The binder, an antibody Fv, covers a mostly helical surface of a DUF2489 domain-containing protein from Burkholderiales, where exposed aromatic side chains lie beside a polar, acidic stretch. All structures and binding changes here are computed, and none has been confirmed by measurement.

Target sequence: MNEREMTERRRLVELAHAMLDGKLSFLEGAVQVHAIKNRLIGIAERDPDFDAFLTIMSETDHLPLEAQRLLWAPEALARLEPEFKRTEEWAKSFAPQACRKLIARFDTVGGESDDA

Starting design, the first baseline: VH: EVQLQESGPSLVKPSQTLSLTCSVTGDSVASGYWSWIRKFPGNKLEYMGYIDPEGDTDYHPSLKSRISITRDTSKNQYYLQLNSVTTEDTATYYCARGGLGYWGQGTSVTVSS VL: DIVLTQSPATLSVTPGDSVSLSCRASQSVAKPLHWYQQKSHESPRLLIKYANILQSGIPSRFSGSGSGTDFTLSINSVETEDFGMYFCQQLLRLPRTFGGGTKLEIK

The two are predicted to dock like this:
Amino acid sequence: MNEREMTERRRLVELAHAMLDGKLSFLEGAVQVHAIKNRLIGIAERDPDFDAFLTIMSETDHLPLEAQRLLWAPEALARLEPEFKRTEEWAKSFAPQACRKLIARFDTVGGESDDA
Amino acid sequence: EVQLQESGPSLVKPSQTLSLTCSVTGDSVASGYWSWIRKFPGNKLEYMGYIDPEGDTDYHPSLKSRISITRDTSKNQYYLQLNSVTTEDTATYYCARGGLGYWGQGTSVTVSS
Amino acid sequence: DIVLTQSPATLSVTPGDSVSLSCRASQSVAKPLHWYQQKSHESPRLLIKYANILQSGIPSRFSGSGSGTDFTLSINSVETEDFGMYFCQQLLRLPRTFGGGTKLEIK
């Protein structure tokens, strides 16, 4: 496994922790998890540990996130805020377990830290 | 505001390829998730697959060897190809946008010799 | 594949009755579950997202409940316009799958 692959796996674990800690929304985190999945080597086209994040992305593709929000008028974003909140609560009903599965699968730092 | 319309042949012979077009207005096929669903006689629905914003696809496993979903962003259309059809592929075919509840009107396809 | 079993297959009622339609998943789908209505010669119509979120333009007599494996669509005081097919769909696992449907018909 090359250093780039290890860096992507570490970033994935960091994103999962950030979502669990409430520092990153599940809607924003799903986009970033999906981007990392697409850069990882050997991840199956169908991978049950990533399915939940794909579900979040596909159900929220009409909501502006991150840089896209800068392209929207503040009053338009305010009108969408109730939907953002409802969707985040929906994602919270299943995404935490998916985050823990990603951590369990990809957290090599715990094992490698013991070697140091 | 998003509208989808299916078009293509209503009759296809066994072993041929079924080709359908979904024409989209009110949104861009380059963004979002664009799906094909079919309804068999007897009211059974099957989610066939989708194309995502990056142009990547996911297909139902039973169809994976013979299905293709593609798009043409300049025409704002996306397409279904289903190879080697049999009479069991007789269905009403729908295109749909994921997550927003927008469906085309459906197009009836009969596979018969 | 996650199998969604809808029951009953057919439900015959008189307008004004209140009914519940069941959708049961072969394994947990948490809350990524939608409900659709399809009348004769029409496309499916999204009624409820995420197990319990009523969509804009859908009458308040419709409601959804459940999480995990057991989900219910309830219709309070059925109206004549409500007759037709009802489908559930899970979106947690690929492939996304539909239930076999419940036909709501006039008694």

Numbering runs sequentially along each chain rather than following an antibody scheme.

## Trial 1: light-chain 30

Isoleucine in place of light-chain Ala30 is predicted to be unfavorable for binding. This CDR-L1 alanine rests against target Phe94, and the variant yields no reliable pose. A branched side chain may fit poorly beside that ring.

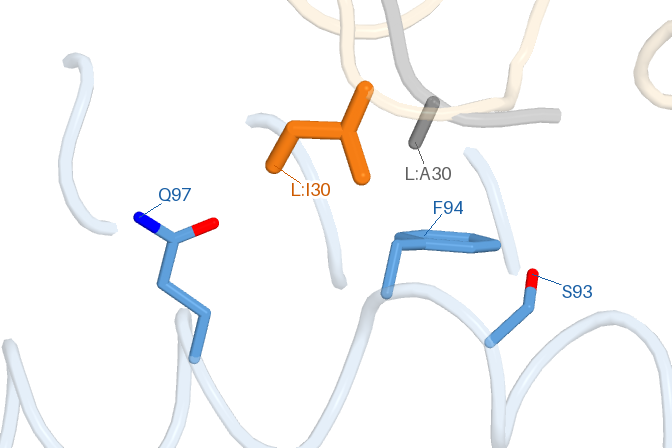
Isoleucine replacing light-chain Ala30 near target Ser93, Phe94 and Gln97, with the old side chain gray, the new orange and target residues blue. Dashes in these pictures mark polar contacts in a single prediction; a bond that most other predictions lack is treated as absent in the text.

## Trial 2: heavy-chain 33, light-chain 92

With aspartate in place of heavy-chain Tyr33 and tyrosine in place of light-chain Leu92, the complex is predicted to form less readily. Tyr33, in CDR-H1, lies across target Leu54, Met57, Ser58 and Asp61, with a backbone hydrogen bond involving Asp61. Leu92, in CDR-L3, touches target Phe94. The variant's placement is uncertain. Aspartate could be repelled by Asp61, but either mutation may be responsible.

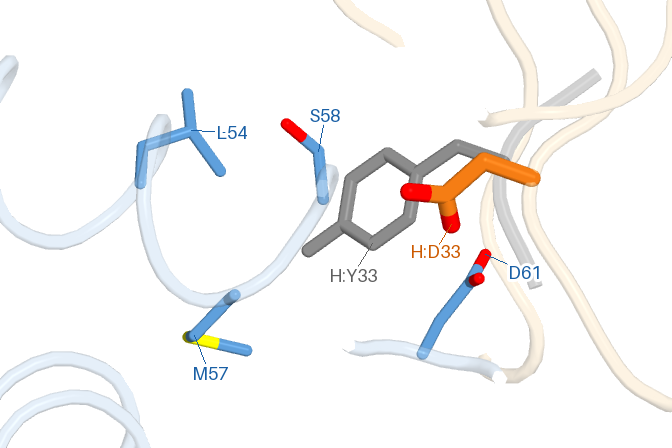
Aspartate replacing heavy-chain Tyr33, overlaid on the earlier pose, with target Leu54, Met57, Ser58 and Asp61.

## Trial 3: heavy-chain 33 and 100

The sequence containing arginine in place of heavy-chain Tyr33 and alanine in place of heavy-chain Leu100 is expected to bind more loosely. No dependable pose emerges. Arginine could complement target Asp61 but lacks tyrosine's ring, while alanine shortens the CDR-H3 side chain that meets target His62. Their effects cannot be separated.

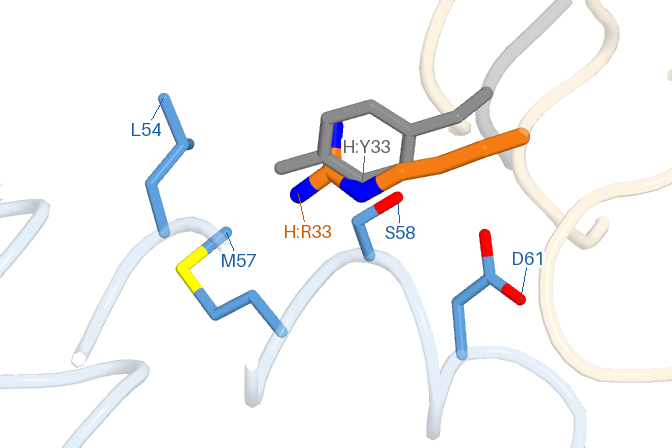
Arginine replacing heavy-chain Tyr33 near target Leu54, Met57, Ser58 and Asp61.

## Trial 4: heavy-chain 100, light-chain 30

The variant with histidine in place of heavy-chain Leu100 and aspartate in place of light-chain Ala30 is modelled to bind less tightly than the baseline. Both mutations put polar groups where nonpolar ones met target rings, His62 and Phe94 respectively. Shielding such groups from water can be costly, though the unresolved pose leaves this a guess.

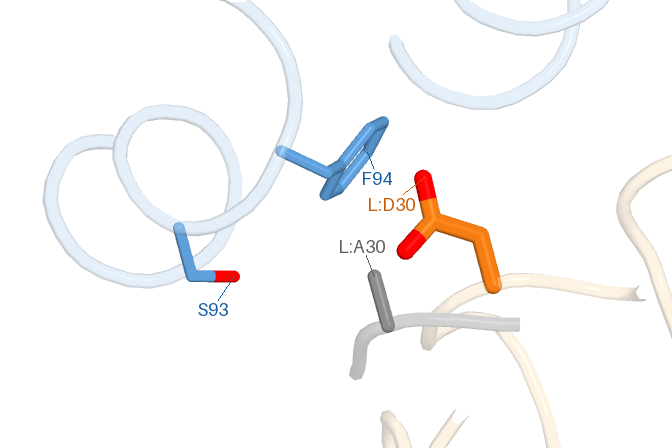
Aspartate replacing light-chain Ala30 near target Ser93 and Phe94.

## Trial 5: light-chain 32

Grafting glutamate in place of light-chain Pro32 loosens the predicted grip. The CDR-L1 proline nestles against target Trp90 and Phe94, whereas the variant cannot be placed with confidence. A carboxylate probably suits this aromatic patch poorly.

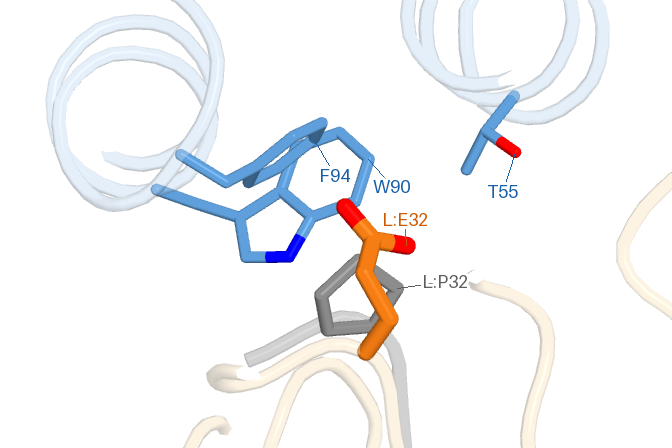
Glutamate replacing light-chain Pro32, overlaid on the earlier pose, with target Thr55, Trp90 and Phe94.

## Trial 6: light-chain 96

Asparagine in place of light-chain Arg96 brings a decline in predicted affinity. The CDR-L3 arginine hydrogen-bonds to target Ser58, and the variant has no trustworthy pose. Asparagine may be too short to make that bond, and it removes a positive charge near an acidic surface.

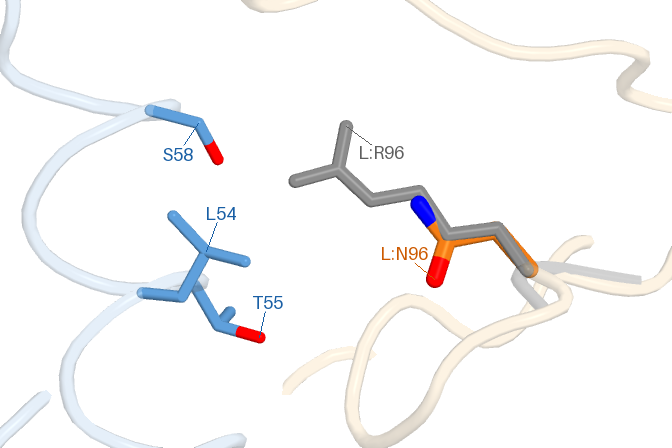
Asparagine replacing light-chain Arg96, overlaid on the earlier pose, with target Leu54, Thr55 and Ser58.

## Trial 7: light-chain 30

Tyrosine in place of light-chain Ala30 is predicted to be strongly favorable for binding. It keeps the contact with target Phe94 and adds a hydrogen bond to target Gln97, while light-chain Leu94 gains packing against target Leu54. A flat ring with a far-reaching polar tip plausibly offers what isoleucine and aspartate cannot. This variant becomes the baseline.

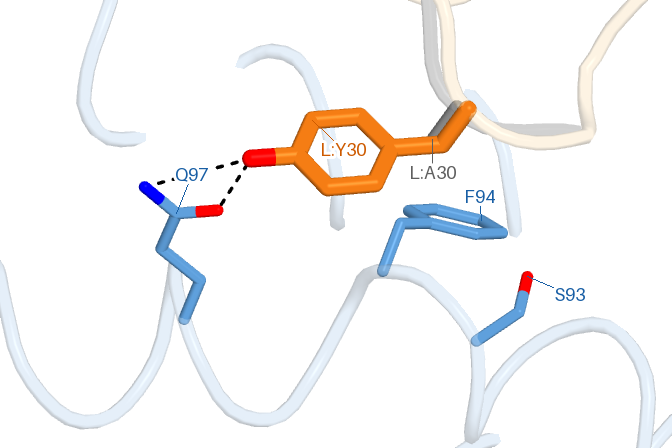
Tyrosine replacing light-chain Ala30 near target Ser93, Phe94 and Gln97.

## Trial 8: heavy-chain 100

With phenylalanine in place of heavy-chain Leu100, the complex is expected to form far less readily. Leucine leans on target His62, but phenylalanine finds no lasting partner, suggesting that its rigid ring fits badly. A hydrogen bond gained between light-chain Arg93 and the backbone of target Pro48 does not compensate.

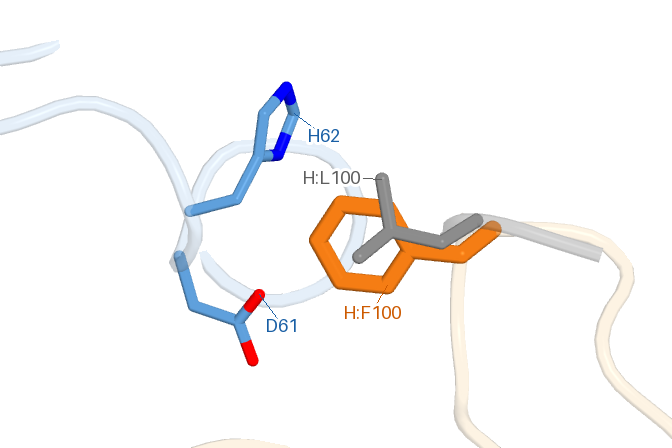
Phenylalanine replacing heavy-chain Leu100 near target Asp61 and His62.

## Trial 9: light-chain 50 and 94

The sequence containing asparagine in place of light-chain Tyr50 and isoleucine in place of light-chain Leu94 is predicted to bind much more loosely. In CDR-L2, Asn50 touches and hydrogen-bonds to target Trp90 but gives up tyrosine's contact with target Glu59. In CDR-L3, Ile94 retains target Arg46 and Asp51 and adds a backbone hydrogen bond with Arg46, but loses target Leu54.

Heavy-chain Tyr33 also leaves Leu54, and light-chain Lys31 loses its backbone hydrogen bond with Trp90. Thinner packing may explain the drop, though this trial isolates neither mutation.

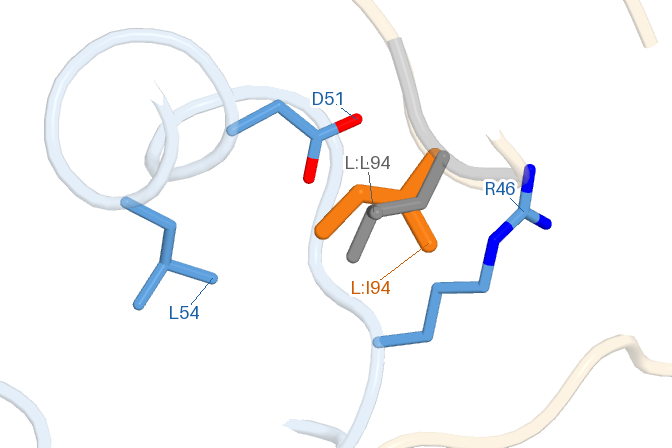
Isoleucine replacing light-chain Leu94 near target Arg46, Asp51 and Leu54.

## Trial 10: heavy-chain 98

The variant with serine in place of heavy-chain Gly98 is computed to bind more tightly than the baseline. Glycine only grazes target Ser58 and Asp61, and serine merely brushes these and Glu59. Meanwhile, heavy-chain Tyr33 loses its backbone bond with Asp61, and Glu59 loses its salt bridge to light-chain Lys49 and its packing with light-chain Tyr50.

The contacts do not explain the gain, although replacing a flexible glycine may steady CDR-H3. Ser98 joins the baseline.

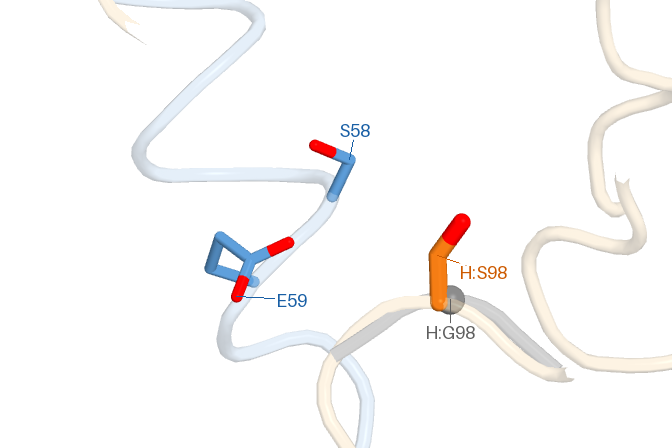
Serine replacing heavy-chain Gly98 near target Ser58 and Glu59.

## Trial 11: light-chain 50

Grafting asparagine alone in place of light-chain Tyr50 greatly loosens the predicted grip. Asparagine keeps contact with target Trp90 and adds a hydrogen bond to it, and heavy-chain Gly99 gains a backbone bond with target Glu59. However, light-chain Lys31 again loses its bond with Trp90. A broad ring seems worth more here than a small amide, and this mutation could account for much of trial 9's decline.

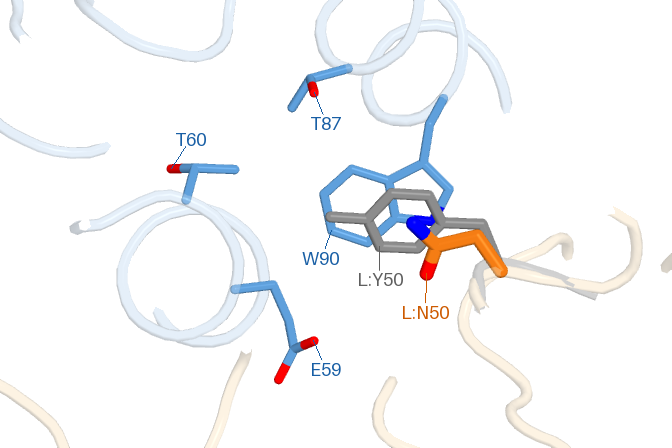
Asparagine replacing light-chain Tyr50 near target Glu59, Thr60, Thr87 and Trp90.

## Trial 12: heavy-chain 99, light-chain 30

Asparagine in place of heavy-chain Gly99, with tryptophan in place of light-chain Tyr30, brings a large decline in predicted affinity. Where glycine skims the target, Asn99 hydrogen-bonds to Asp61 and the backbone of Ser58 and Glu59. Trp30 keeps target Phe94 and Gln97, hydrogen-bonds to the latter and reaches Ala98.

Despite these gains, heavy-chain Tyr33 loses target Met57, heavy-chain Tyr50 loses target Leu54, and light-chain Lys31 loses its bond with target Trp90. Added bulk at either site may unseat the binder.

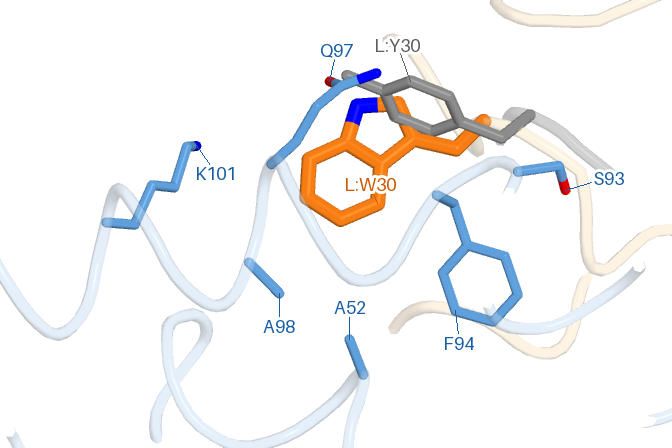
Tryptophan replacing light-chain Tyr30 near target Ala52, Ser93, Phe94, Gln97, Ala98 and Lys101.

## Trial 13: heavy-chain 97, light-chain 31

Tyrosine in place of heavy-chain Arg97, with aspartate in place of light-chain Lys31, is predicted to be strongly unfavorable for binding. In the baseline, Arg97 of CDR-H3 forms a salt bridge with target Asp61, and Lys31 of CDR-L1 lies against target Trp90 and Ser93. The variant has no convincing pose. Both mutations remove positive charge, which may matter against this acidic surface.

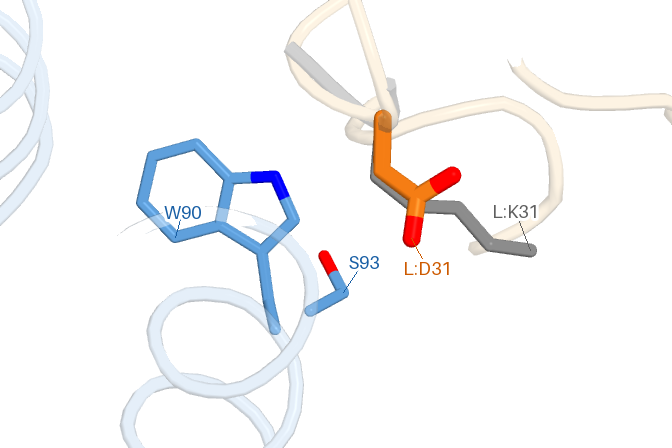
Aspartate replacing light-chain Lys31, overlaid on the earlier pose, with target Trp90 and Ser93.

## Trial 14: heavy-chain 33

With glutamine in place of heavy-chain Tyr33, the complex is modelled to form less readily. Tyrosine spans target Met57, Ser58 and Asp61, while glutamine meets only Ser58. Light-chain Pro32 loses target Thr55, although light-chain Lys49 and Ile53 regain target Glu59 and Arg86, respectively. The ring's breadth appears important, consistent with the aspartate and arginine variants.

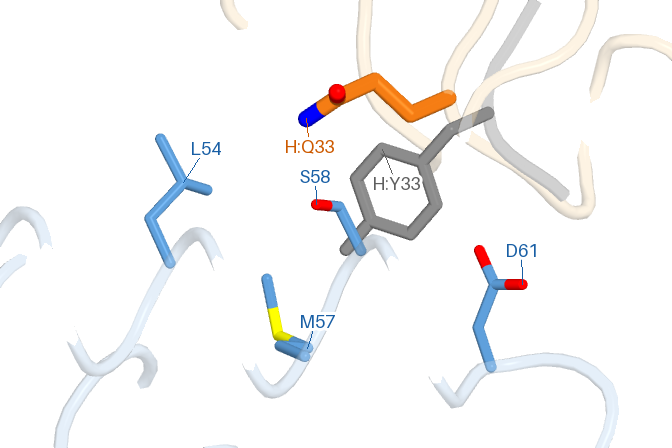
Glutamine replacing heavy-chain Tyr33 near target Leu54, Met57, Ser58 and Asp61.

## Trial 15: heavy-chain 99, light-chain 53

The sequence containing serine in place of heavy-chain Gly99 and glutamine in place of light-chain Ile53 is expected to bind more tightly. Both original residues make only glancing contact. Ser99 presses against target Glu59 and hydrogen-bonds to Asp61, while Gln53, in CDR-L2, settles against target Arg86. Light-chain Tyr50 gains packing and a hydrogen bond with Glu59, and light-chain Leu91 gains packing with target Thr55.

Serine may engage the acidic stretch with less crowding than asparagine, and glutamine may suit a charged neighbor better than isoleucine. Neither can be credited alone, and both enter the baseline.

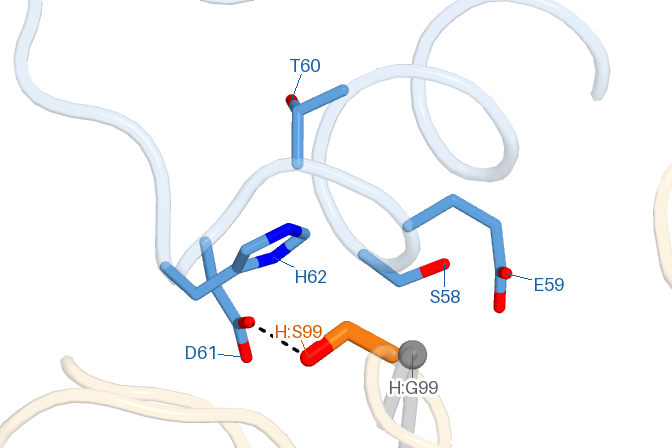
Serine replacing heavy-chain Gly99 near target Ser58, Glu59, Thr60, Asp61 and His62.

## Trial 16: heavy-chain 54

The variant with isoleucine in place of heavy-chain Glu54 is predicted to bind about as tightly as the baseline. The CDR-H2 glutamate hydrogen-bonds to target Asn38, whereas isoleucine makes no persistent contact. That bond apparently adds little, perhaps because water substitutes for it. Glu54 stays.

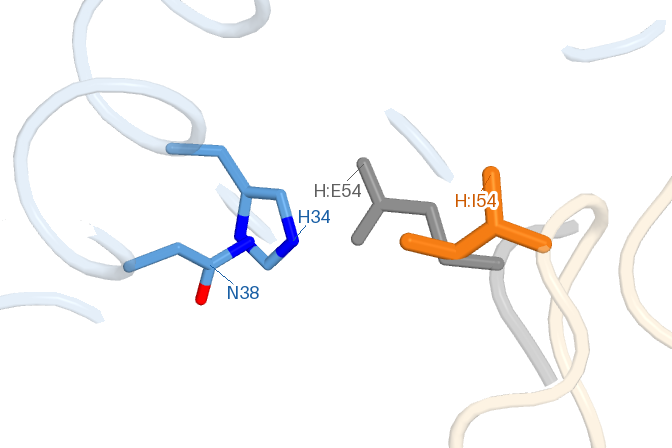
Isoleucine replacing heavy-chain Glu54 near target His34 and Asn38.

## Trial 17: light-chain 32

Grafting valine in place of light-chain Pro32 leaves the predicted grip essentially unchanged. Valine keeps target Trp90 and Phe94 but loses Thr55. Heavy-chain Glu54 and Tyr59 lose hydrogen bonds with target Asn38 and Arg46, and light-chain Lys31 leaves target Ser93. Given the glutamate result, compact nonpolar packing seems to matter more than proline itself. Pro32 stays.

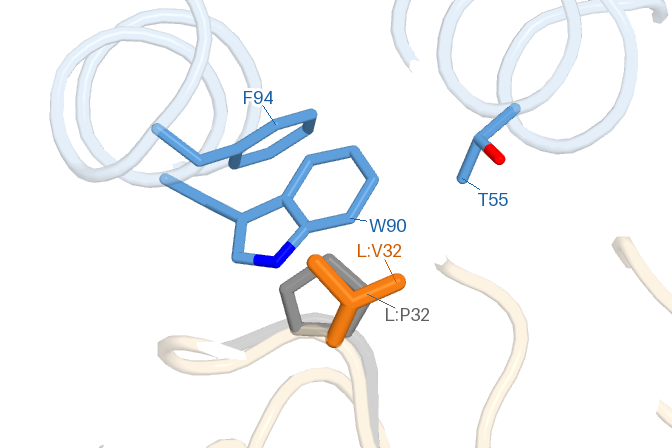
Valine replacing light-chain Pro32 near target Thr55, Trp90 and Phe94.

## Final design

The best design is the trial 15 baseline, carrying heavy-chain Ser98 and Ser99 and light-chain Tyr30 and Gln53. It is predicted to bind far better than the start, with a confidently modelled interface.

Final sequence: VH: EVQLQESGPSLVKPSQTLSLTCSVTGDSVASGYWSWIRKFPGNKLEYMGYIDPEGDTDYHPSLKSRISITRDTSKNQYYLQLNSVTTEDTATYYCARSSLGYWGQGTSVTVSS VL: DIVLTQSPATLSVTPGDSVSLSCRASQSVYKPLHWYQQKSHESPRLLIKYANQLQSGIPSRFSGSGSGTDFTLSINSVETEDFGMYFCQQLLRLPRTFGGGTKLEIK

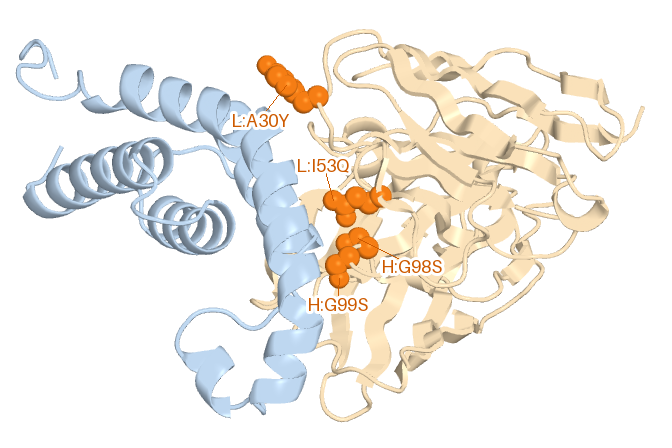
The whole final complex, target pale blue and binder pale orange, with side chains that differ from the start as orange spheres.

## What this target wants from a binder

Around target Trp90 and Phe94, the predictions favor tyrosines at light-chain 50 and 30, the latter reaching target Gln97, and a compact nonpolar residue at light-chain 32.

Along target Leu54 to His62, they favor heavy-chain Tyr33 for broad packing, heavy-chain Leu100 against His62, light-chain Arg96 bonding to Ser58, and serine at heavy-chain 98. Heavy-chain Ser99 with light-chain Gln53 is supported as a pair. Heavy-chain Arg97, paired with target Asp61, and light-chain Lys31 look worth keeping, though they were only changed together. Heavy-chain Asp58 and light-chain Leu94 hold the target's Arg46 loop in the model, while heavy-chain 54 appears tolerant.

The predictions discourage carboxylates beside the aromatic patch, isoleucine at light-chain 30, phenylalanine at heavy-chain 100, and trading the tyrosines at heavy-chain 33 or light-chain 50 for amides. Extra hydrogen bonds are not expected to help when established packing is lost along the way.